The target was a DUF2591 domain-containing protein from Cupriavidus.

Target sequence: MKVSELQEGLLDYWVAKALGDREISMRDGKCESRFHPDFDFHLFSPTVAWHEAGPIIQANNIQIGPPTGAVHRYGGPNAGWGPSGFWSACTWHAGVDGKRAFGHDKDSPLVAAMRCYVMLKFGREVPEVTQ

Starting minibinder sequence: SKKKIIKKMLRLLDRLYKIAEKKGSVAAMRRVAAAQAVVRKIDDDGGDDDDEGFTYQPPDFAVMIYAARQAILAVEPLLQQ

This is the structural model for those sequences.
Amino acid sequence: MKVSELQEGLLDYWVAKALGDREISMRDGKCESRFHPDFDFHLFSPTVAWHEAGPIIQANNIQIGPPTGAVHRYGGPNAGWGPSGFWSACTWHAGVDGKRAFGHDKDSPLVAAMRCYVMLKFGREVPEVTQ
Amino acid sequence: SKKKIIKKMLRLLDRLYKIAEKKGSVAAMRRVAAAQAVVRKIDDDGGDDDDEGFTYQPPDFAVMIYAARQAILAVEPLLQQ
């Protein structure tokens, strides 16, 4: 499954995996985890909770760019400089595949950042999670 | 609930320190002691959760807890449970 396609609870699941949380489960489309068996499970939602995403963004030097940021397009009717239209995230750290990690999302800076983090740790694809 | 998390972290860190000391691992003892210092600083700076309006959470609380949890996850496998 492509990291760029991860959404909501499934994206949160792979973030918890990347962090090394010992136990992670999916319940009603939401991710619950604990980093250690001595702790209780809690709802884990870095894609919507800034207090959960912030330390990850800081620790991995994730740069976030707004949808108004200029990008250059080659060819086609929209060639030239214009706004990206989406939140972007990247880091200068080489990912596990030796390539620069990045993430995009139309609406959420946290989704973009968390896709970047998952790509940093696992590359561009992750295994399918089956029930 | 933040105080409960801090207490659980300190108990786990104390257990890991004793294991590292028994194994004679100075490197693990140093890492655990550094994490203990971070968590104890949060506990000292944090007021009671019931202390309304006058005690603010330190701005870096989430960052410091994150650092402590990552230290635990790194050290515990080296000590083999």

All structures and effects on binding described here were computed, not measured.

The first mutant, Lys8→Arg, replaced a lysine in the binder's helix 1 that lay against target Phe39 and formed a salt bridge with target Asp40. Predicted binding was essentially unchanged, and the starting design remained the template, the best design so far. Arginine preserved the positive charge, but its contacts could not be modelled reliably.

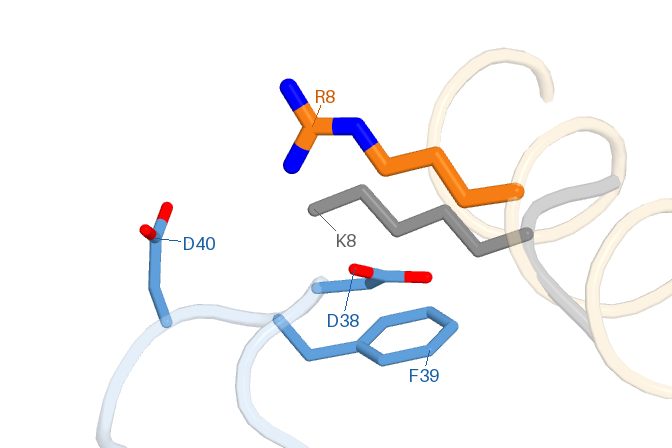
Lys8→Arg is shown with the old side chain in gray, the new one in orange, and target Asp38, Phe39 and Asp40 in blue. Here and below, any dashes link polar atoms that lie close in one sampled model; some don't hold up in repeat predictions, and the text doesn't count them.

Leu12→Ile + Glu76→Phe altered two binder residues that touched target His36, from helices 1 and 3 respectively. Glu76 also hydrogen-bonded to that histidine and formed a salt bridge with target Arg22. The mutant ranked lower. Its placement was uncertain, and although phenylalanine could not supply those polar bonds, either substitution might have been responsible.

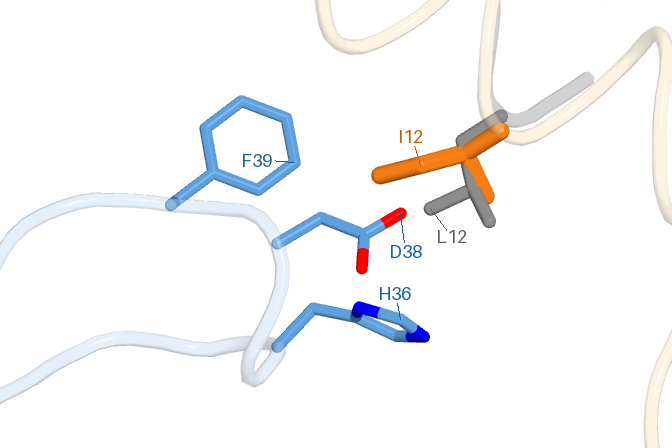
Leu12→Ile is overlaid on the earlier pose, beside target His36, Asp38 and Phe39.

Leu12→Ala + Glu76→Asp shortened the same two neighbours of target His36. Computed binding went down, with no dependable model of the complex. Since the negative charge was retained, lost reach at one or both positions was a plausible cause.

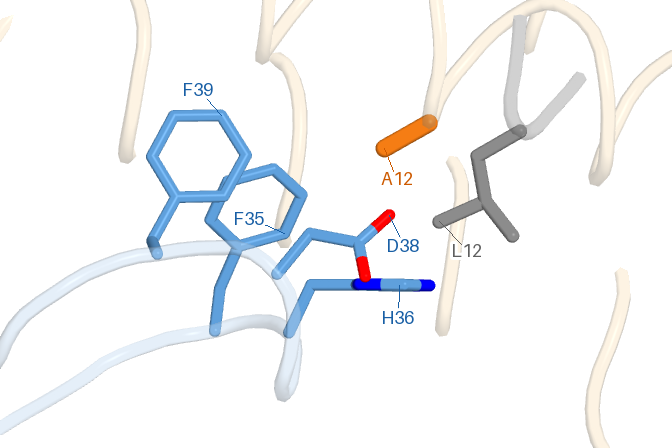
Leu12→Ala appears with target Phe35, His36, Asp38 and Phe39.

Ile65→Ala trimmed a helix 3 residue that had no consistent contact with the target. Predicted binding improved greatly, and this mutant became the template. Ala65 now rested on target Phe35, as did binder Phe61. The bulky, branched isoleucine had probably kept the helix from settling against that ring, so a smaller side chain allowed more contact.

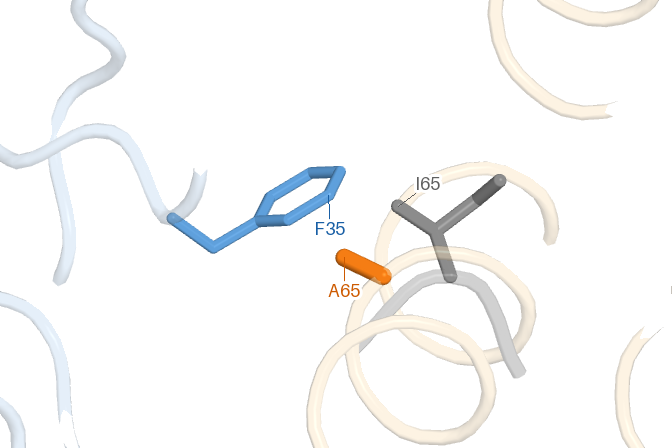
Ile65→Ala is drawn beside target Phe35, with the old binder overlaid on the new pose.

Ala68→Pro changed another helix 3 residue lying against target Phe35. This mutant ranked far lower and could not be placed with confidence. Proline, which lacks the backbone hydrogen needed for helical hydrogen bonding, likely distorted the helix.

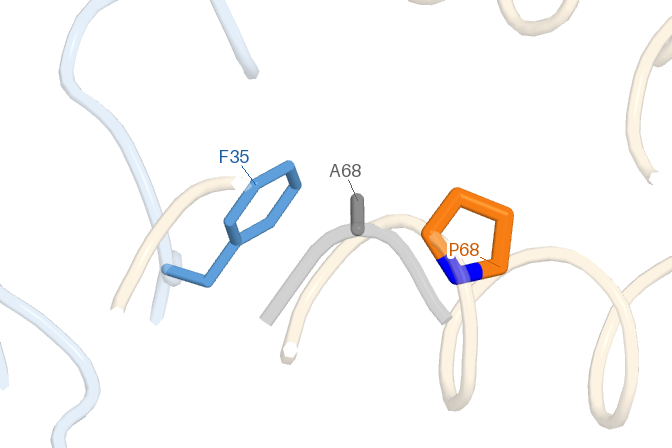
Ala68→Pro is shown next to target Phe35.

Asp60→Gly removed a side chain near the start of helix 3 that had no stable partner on the target. Computed binding fell sharply. No reliable pose emerged, and contacts did not explain the loss. Aspartate often stabilizes the first turn of a helix, which flexible glycine may have loosened.

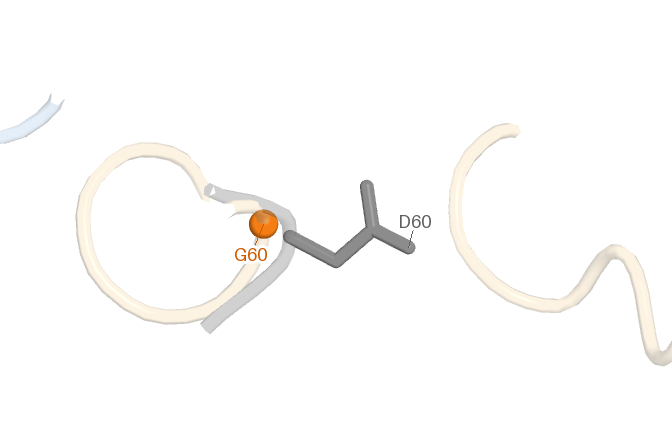
Asp60→Gly is shown with no target residue close enough to draw.

Glu76→Leu replaced the binder glutamate that paired with target Arg22. Predicted binding was strongly reduced, and the arrangement of the complex was uncertain. A purely hydrophobic side chain apparently suited this polar site poorly.

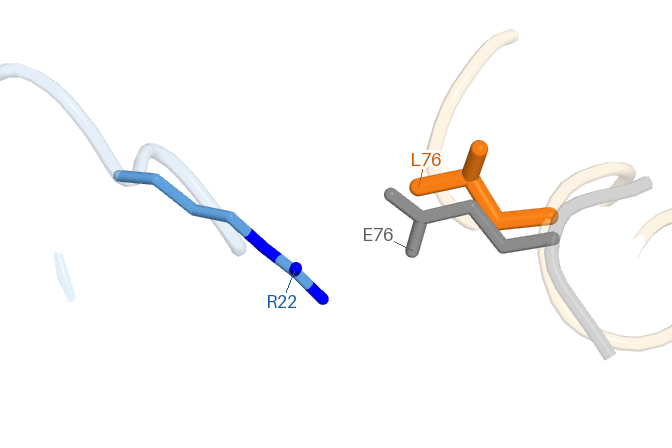
Glu76→Leu is superimposed on the earlier pose, near target Arg22.

Met9→Phe + Pro58→Ser changed a helix 1 methionine that touched target Phe35 and Phe39, and a loop proline that touched target His51. The pair was superior by the score and was carried forward. Phe9 met the same two rings, Ser58 only grazed the histidine, and binder Tyr56 gained packing against target Asp40, with hydrogen bonds to its side chain and backbone. Better aromatic packing or a freer loop could have helped, but neither substitution was tested alone.

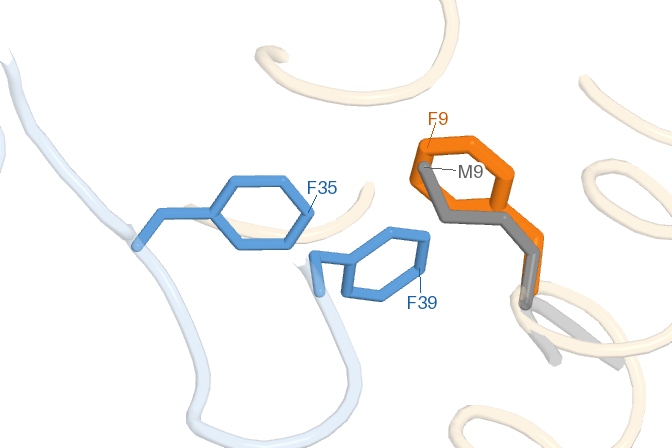
Met9→Phe appears with target Phe35 and Phe39.

Phe9→Trp enlarged the binder ring that contacted target Phe35 and Phe39. It was expected to hurt binding severely. No trustworthy pose was found, though tryptophan's double ring may simply have been too large for the space.

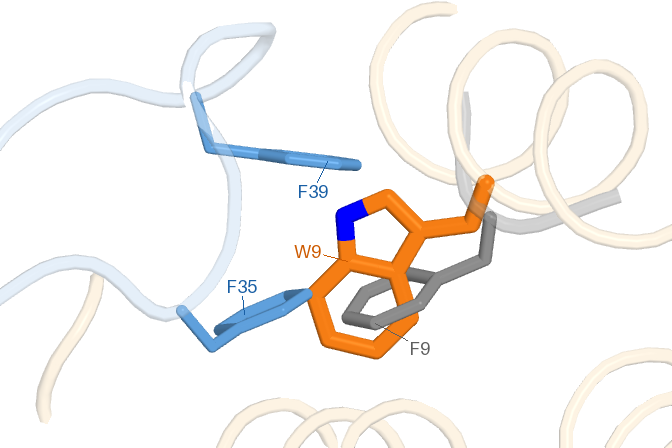
Phe9→Trp is drawn with target Phe35 and Phe39.

Arg15→Gly + Arg69→Asn replaced two binder arginines. Arg15, in helix 1, formed a salt bridge with target Asp38, while Arg69, in helix 3, paired with target Asp21 and lay against target Leu19 and Phe35. The mutant was far inferior by the score and had no well-defined placement. Removing two positive charges facing aspartates probably contributed, and glycine may also have weakened helix 1.

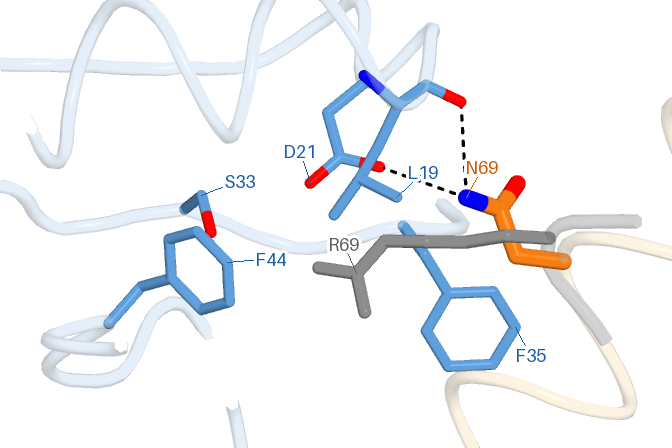
Arg69→Asn is shown among target Leu19, Asp21, Ser33, Phe35 and Phe44.

Ser58→Ala + Arg69→Pro exchanged the loop serine that brushed target His51 and the arginine that contacted target Leu19, Asp21 and Phe35. Computed binding dropped steeply, leaving no credible pose. Proline was the likelier cause, since it both removed the charge and could disrupt helix 3, but the two effects were not separated.

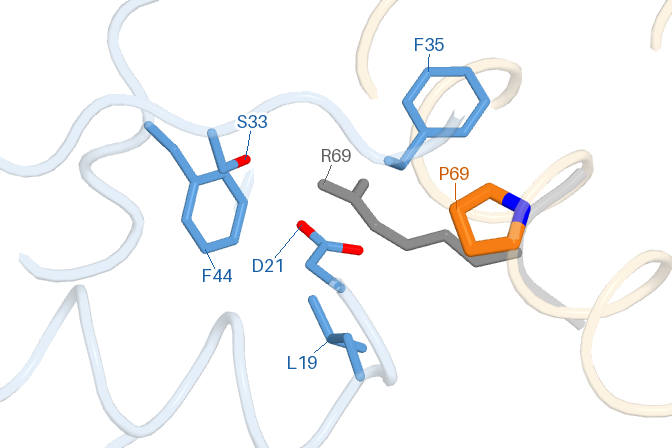
Arg69→Pro is overlaid on the earlier pose, with target Leu19, Asp21, Ser33, Phe35 and Phe44.

Ala33→Ser added a hydroxyl in helix 2, where alanine made no lasting target contact. The mutant ranked about level with the template and was not kept. Serine did not engage the target either, which likely explained the result.

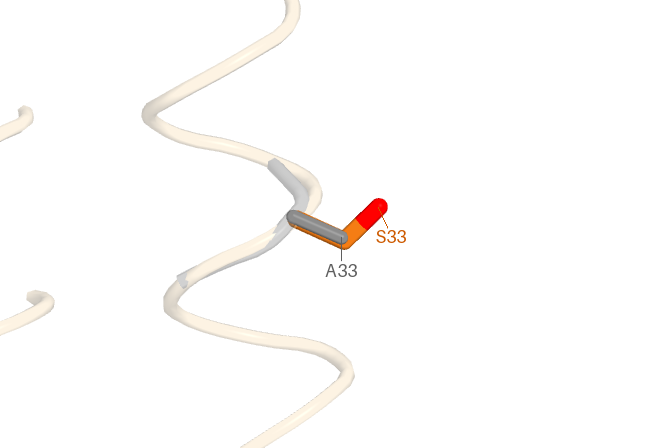
Ala33→Ser is shown without target residues, none being near enough.

Leu10→Arg put a charge at a helix 1 position with no regular target partner. Predicted binding stayed about the same, so leucine was retained. The arginine also found no partner, suggesting that extra positive charge alone offered little.

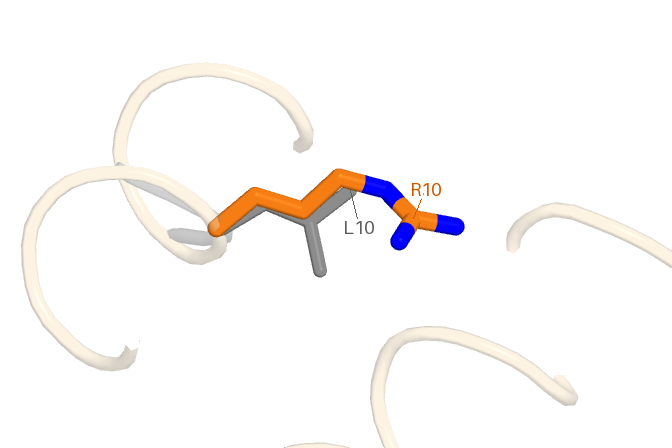
Leu10→Arg appears with no target residue within drawing distance.

Glu76→Arg reversed the charge of the binder residue that formed a salt bridge with target Arg22. Computed binding went up, and the mutant became the template. Arg76 hydrogen-bonded to the backbone of target Gly20 and lay against target Arg22, despite their like charges. That bond and the packing presumably outweighed both the repulsion and the lost salt bridge.

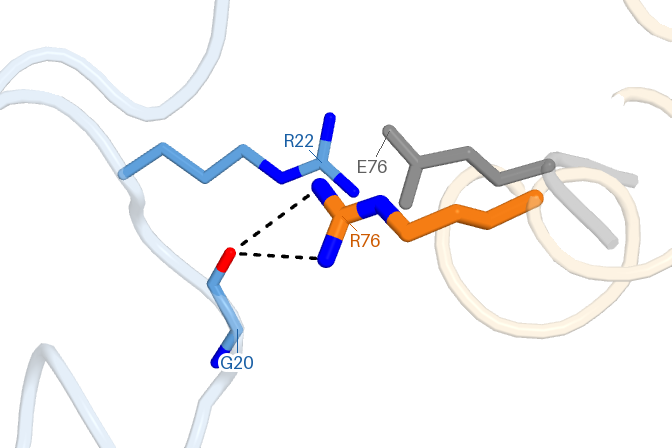
Glu76→Arg is shown with target Gly20 and Arg22.

Phe9→Ala + Arg76→Tyr replaced the binder ring touching target Phe35 and Phe39, along with the arginine touching target Gly20 and Arg22. Predicted binding was reduced. Ala9 only skimmed target Phe39, and Tyr76 scarcely reached target Arg22 and His36. Binder Phe61 lost contact with target Phe39, while binder Tyr56 and Ala68 picked up target Phe39 and Phe35 respectively. These gains apparently did not offset the weaker contacts at both substituted positions.

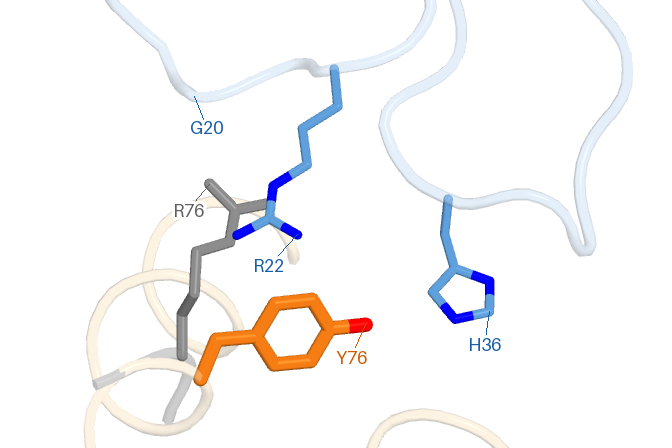
Arg76→Tyr appears beside target Gly20, Arg22 and His36.

Arg76→Ile put a branched hydrophobic residue in place of the arginine that engaged target Gly20 and Arg22. It ranked lower. Isoleucine made only marginal contact with target Arg22, and binder Ala68 replaced Phe61 against target Phe35. The loss probably reflected a shorter side chain unable to form hydrogen bonds.

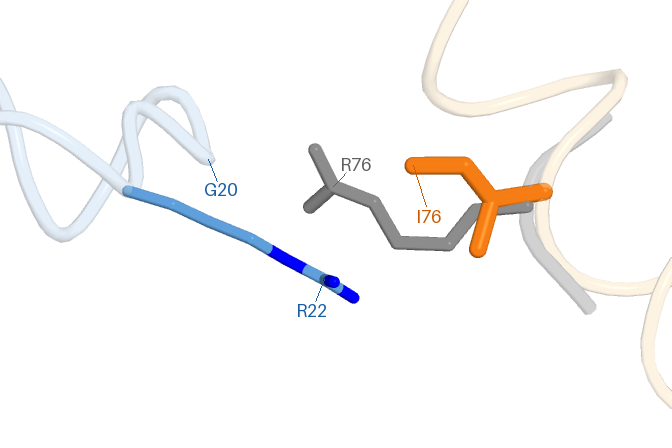
Arg76→Ile is drawn near target Gly20 and Arg22.

Arg69→Asn, this time alone, shortened the binder residue spanning target Leu19, Asp21 and Phe35. Predicted binding was greatly reduced. The binder adopted a different pose, with Asn69 hydrogen-bonded to the backbone of target His51 and touching target Pro55. Arginine's combination of a long hydrocarbon stem and a charged tip therefore seemed to anchor the template's orientation.

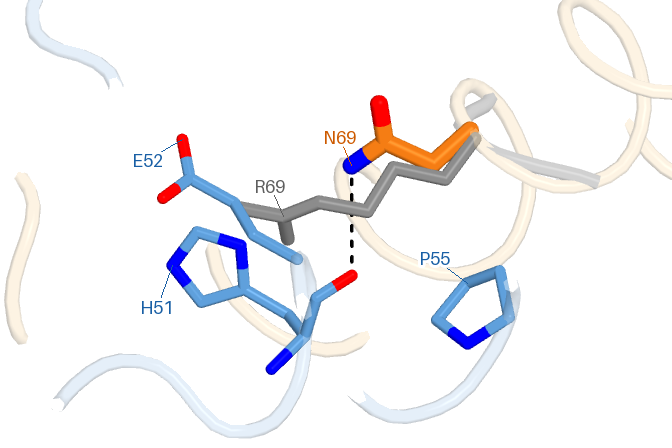
Arg69→Asn is shown with target His51, Glu52 and Pro55, the old binder overlaid on the new pose.

Tyr56→Asn + Gln70→Phe changed the loop tyrosine that hydrogen-bonded to target Asp40 and rested on both it and target His42, plus a helix 3 glutamine that grazed target Leu19. The pair was expected to hurt binding. Asn56 kept only the histidine contact, and Phe70 found no steady partner. Binder Ala68 and Arg69 gained packing against target Phe35 and Asp21 respectively. Losing the tyrosine's bonds was a plausible cause, though it was not isolated.

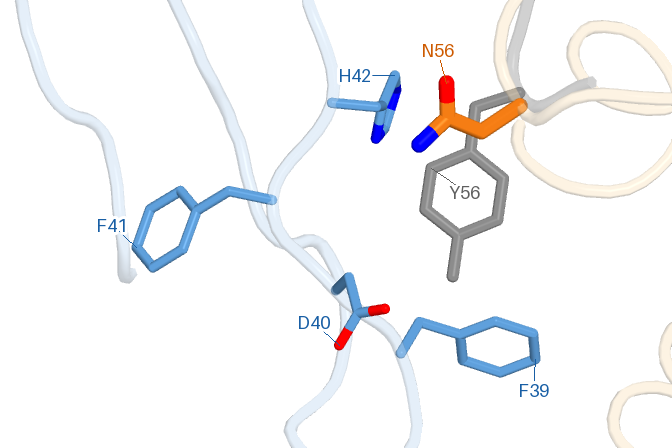
Tyr56→Asn appears with target Phe39, Asp40, Phe41 and His42.

Arg76→Lys kept the charge of the binder residue that bonded to target Gly20 and lay along target Arg22. Computed binding went down. Lysine remained near the target's positive charge without the hydrogen bond or the packing, and binder Ala68 again replaced Phe61 against target Phe35. Arginine's advantage thus seemed to come from its flat, hydrogen-bonding guanidinium group more than from its charge.

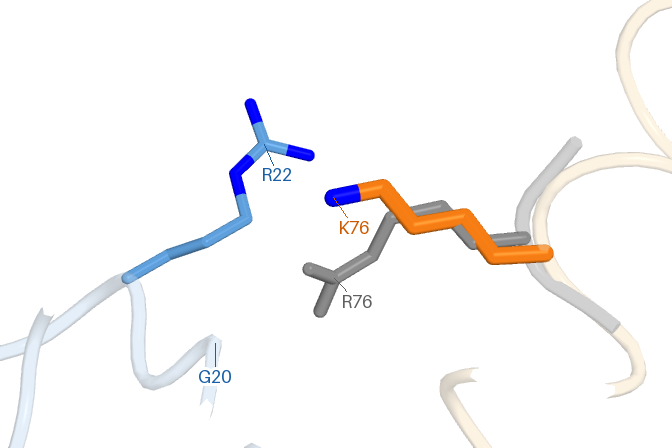
Arg76→Lys is shown beside target Gly20 and Arg22.

The best design carried Met9→Phe + Pro58→Ser + Ile65→Ala + Glu76→Arg. It ranked far higher than the start, and its interface was predicted with confidence.

Final sequence: SKKKIIKKFLRLLDRLYKIAEKKGSVAAMRRVAAAQAVVRKIDDDGGDDDDEGFTYQSPDFAVMAYAARQAILAVRPLLQQ

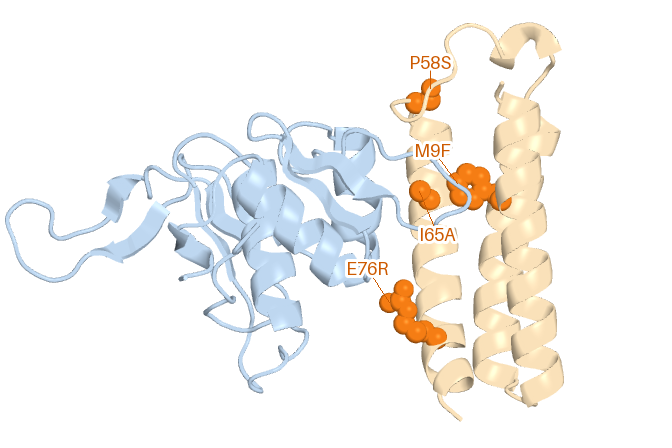
The whole final complex is shown with the target in pale blue, the binder in pale orange, and side chains that differ from the start as orange spheres.

The predictions favored a binder that fitted closely around target Phe35 and Phe39, using aromatic rings at binder positions 9 and 61, a small side chain at 65, and isoleucine at 72. Binder Leu12 covered target His36, and binder Tyr66, never varied, covered target Leu19, Pro55, Ile56 and Ala59. Around this core, they favored long side chains with specific polar partners: arginine at 69 for target Asp21, and arginine at 76 for the backbone of target Gly20. Binder Arg15 and Tyr56 engaged target Asp38 and Asp40 respectively, although they were tested only in double mutants. The choices to avoid in the binder were tryptophan at 9, glycine at 60, bulky isoleucine at 65, proline in the middle of helix 3, asparagine at 69, and leucine, isoleucine or lysine at 76.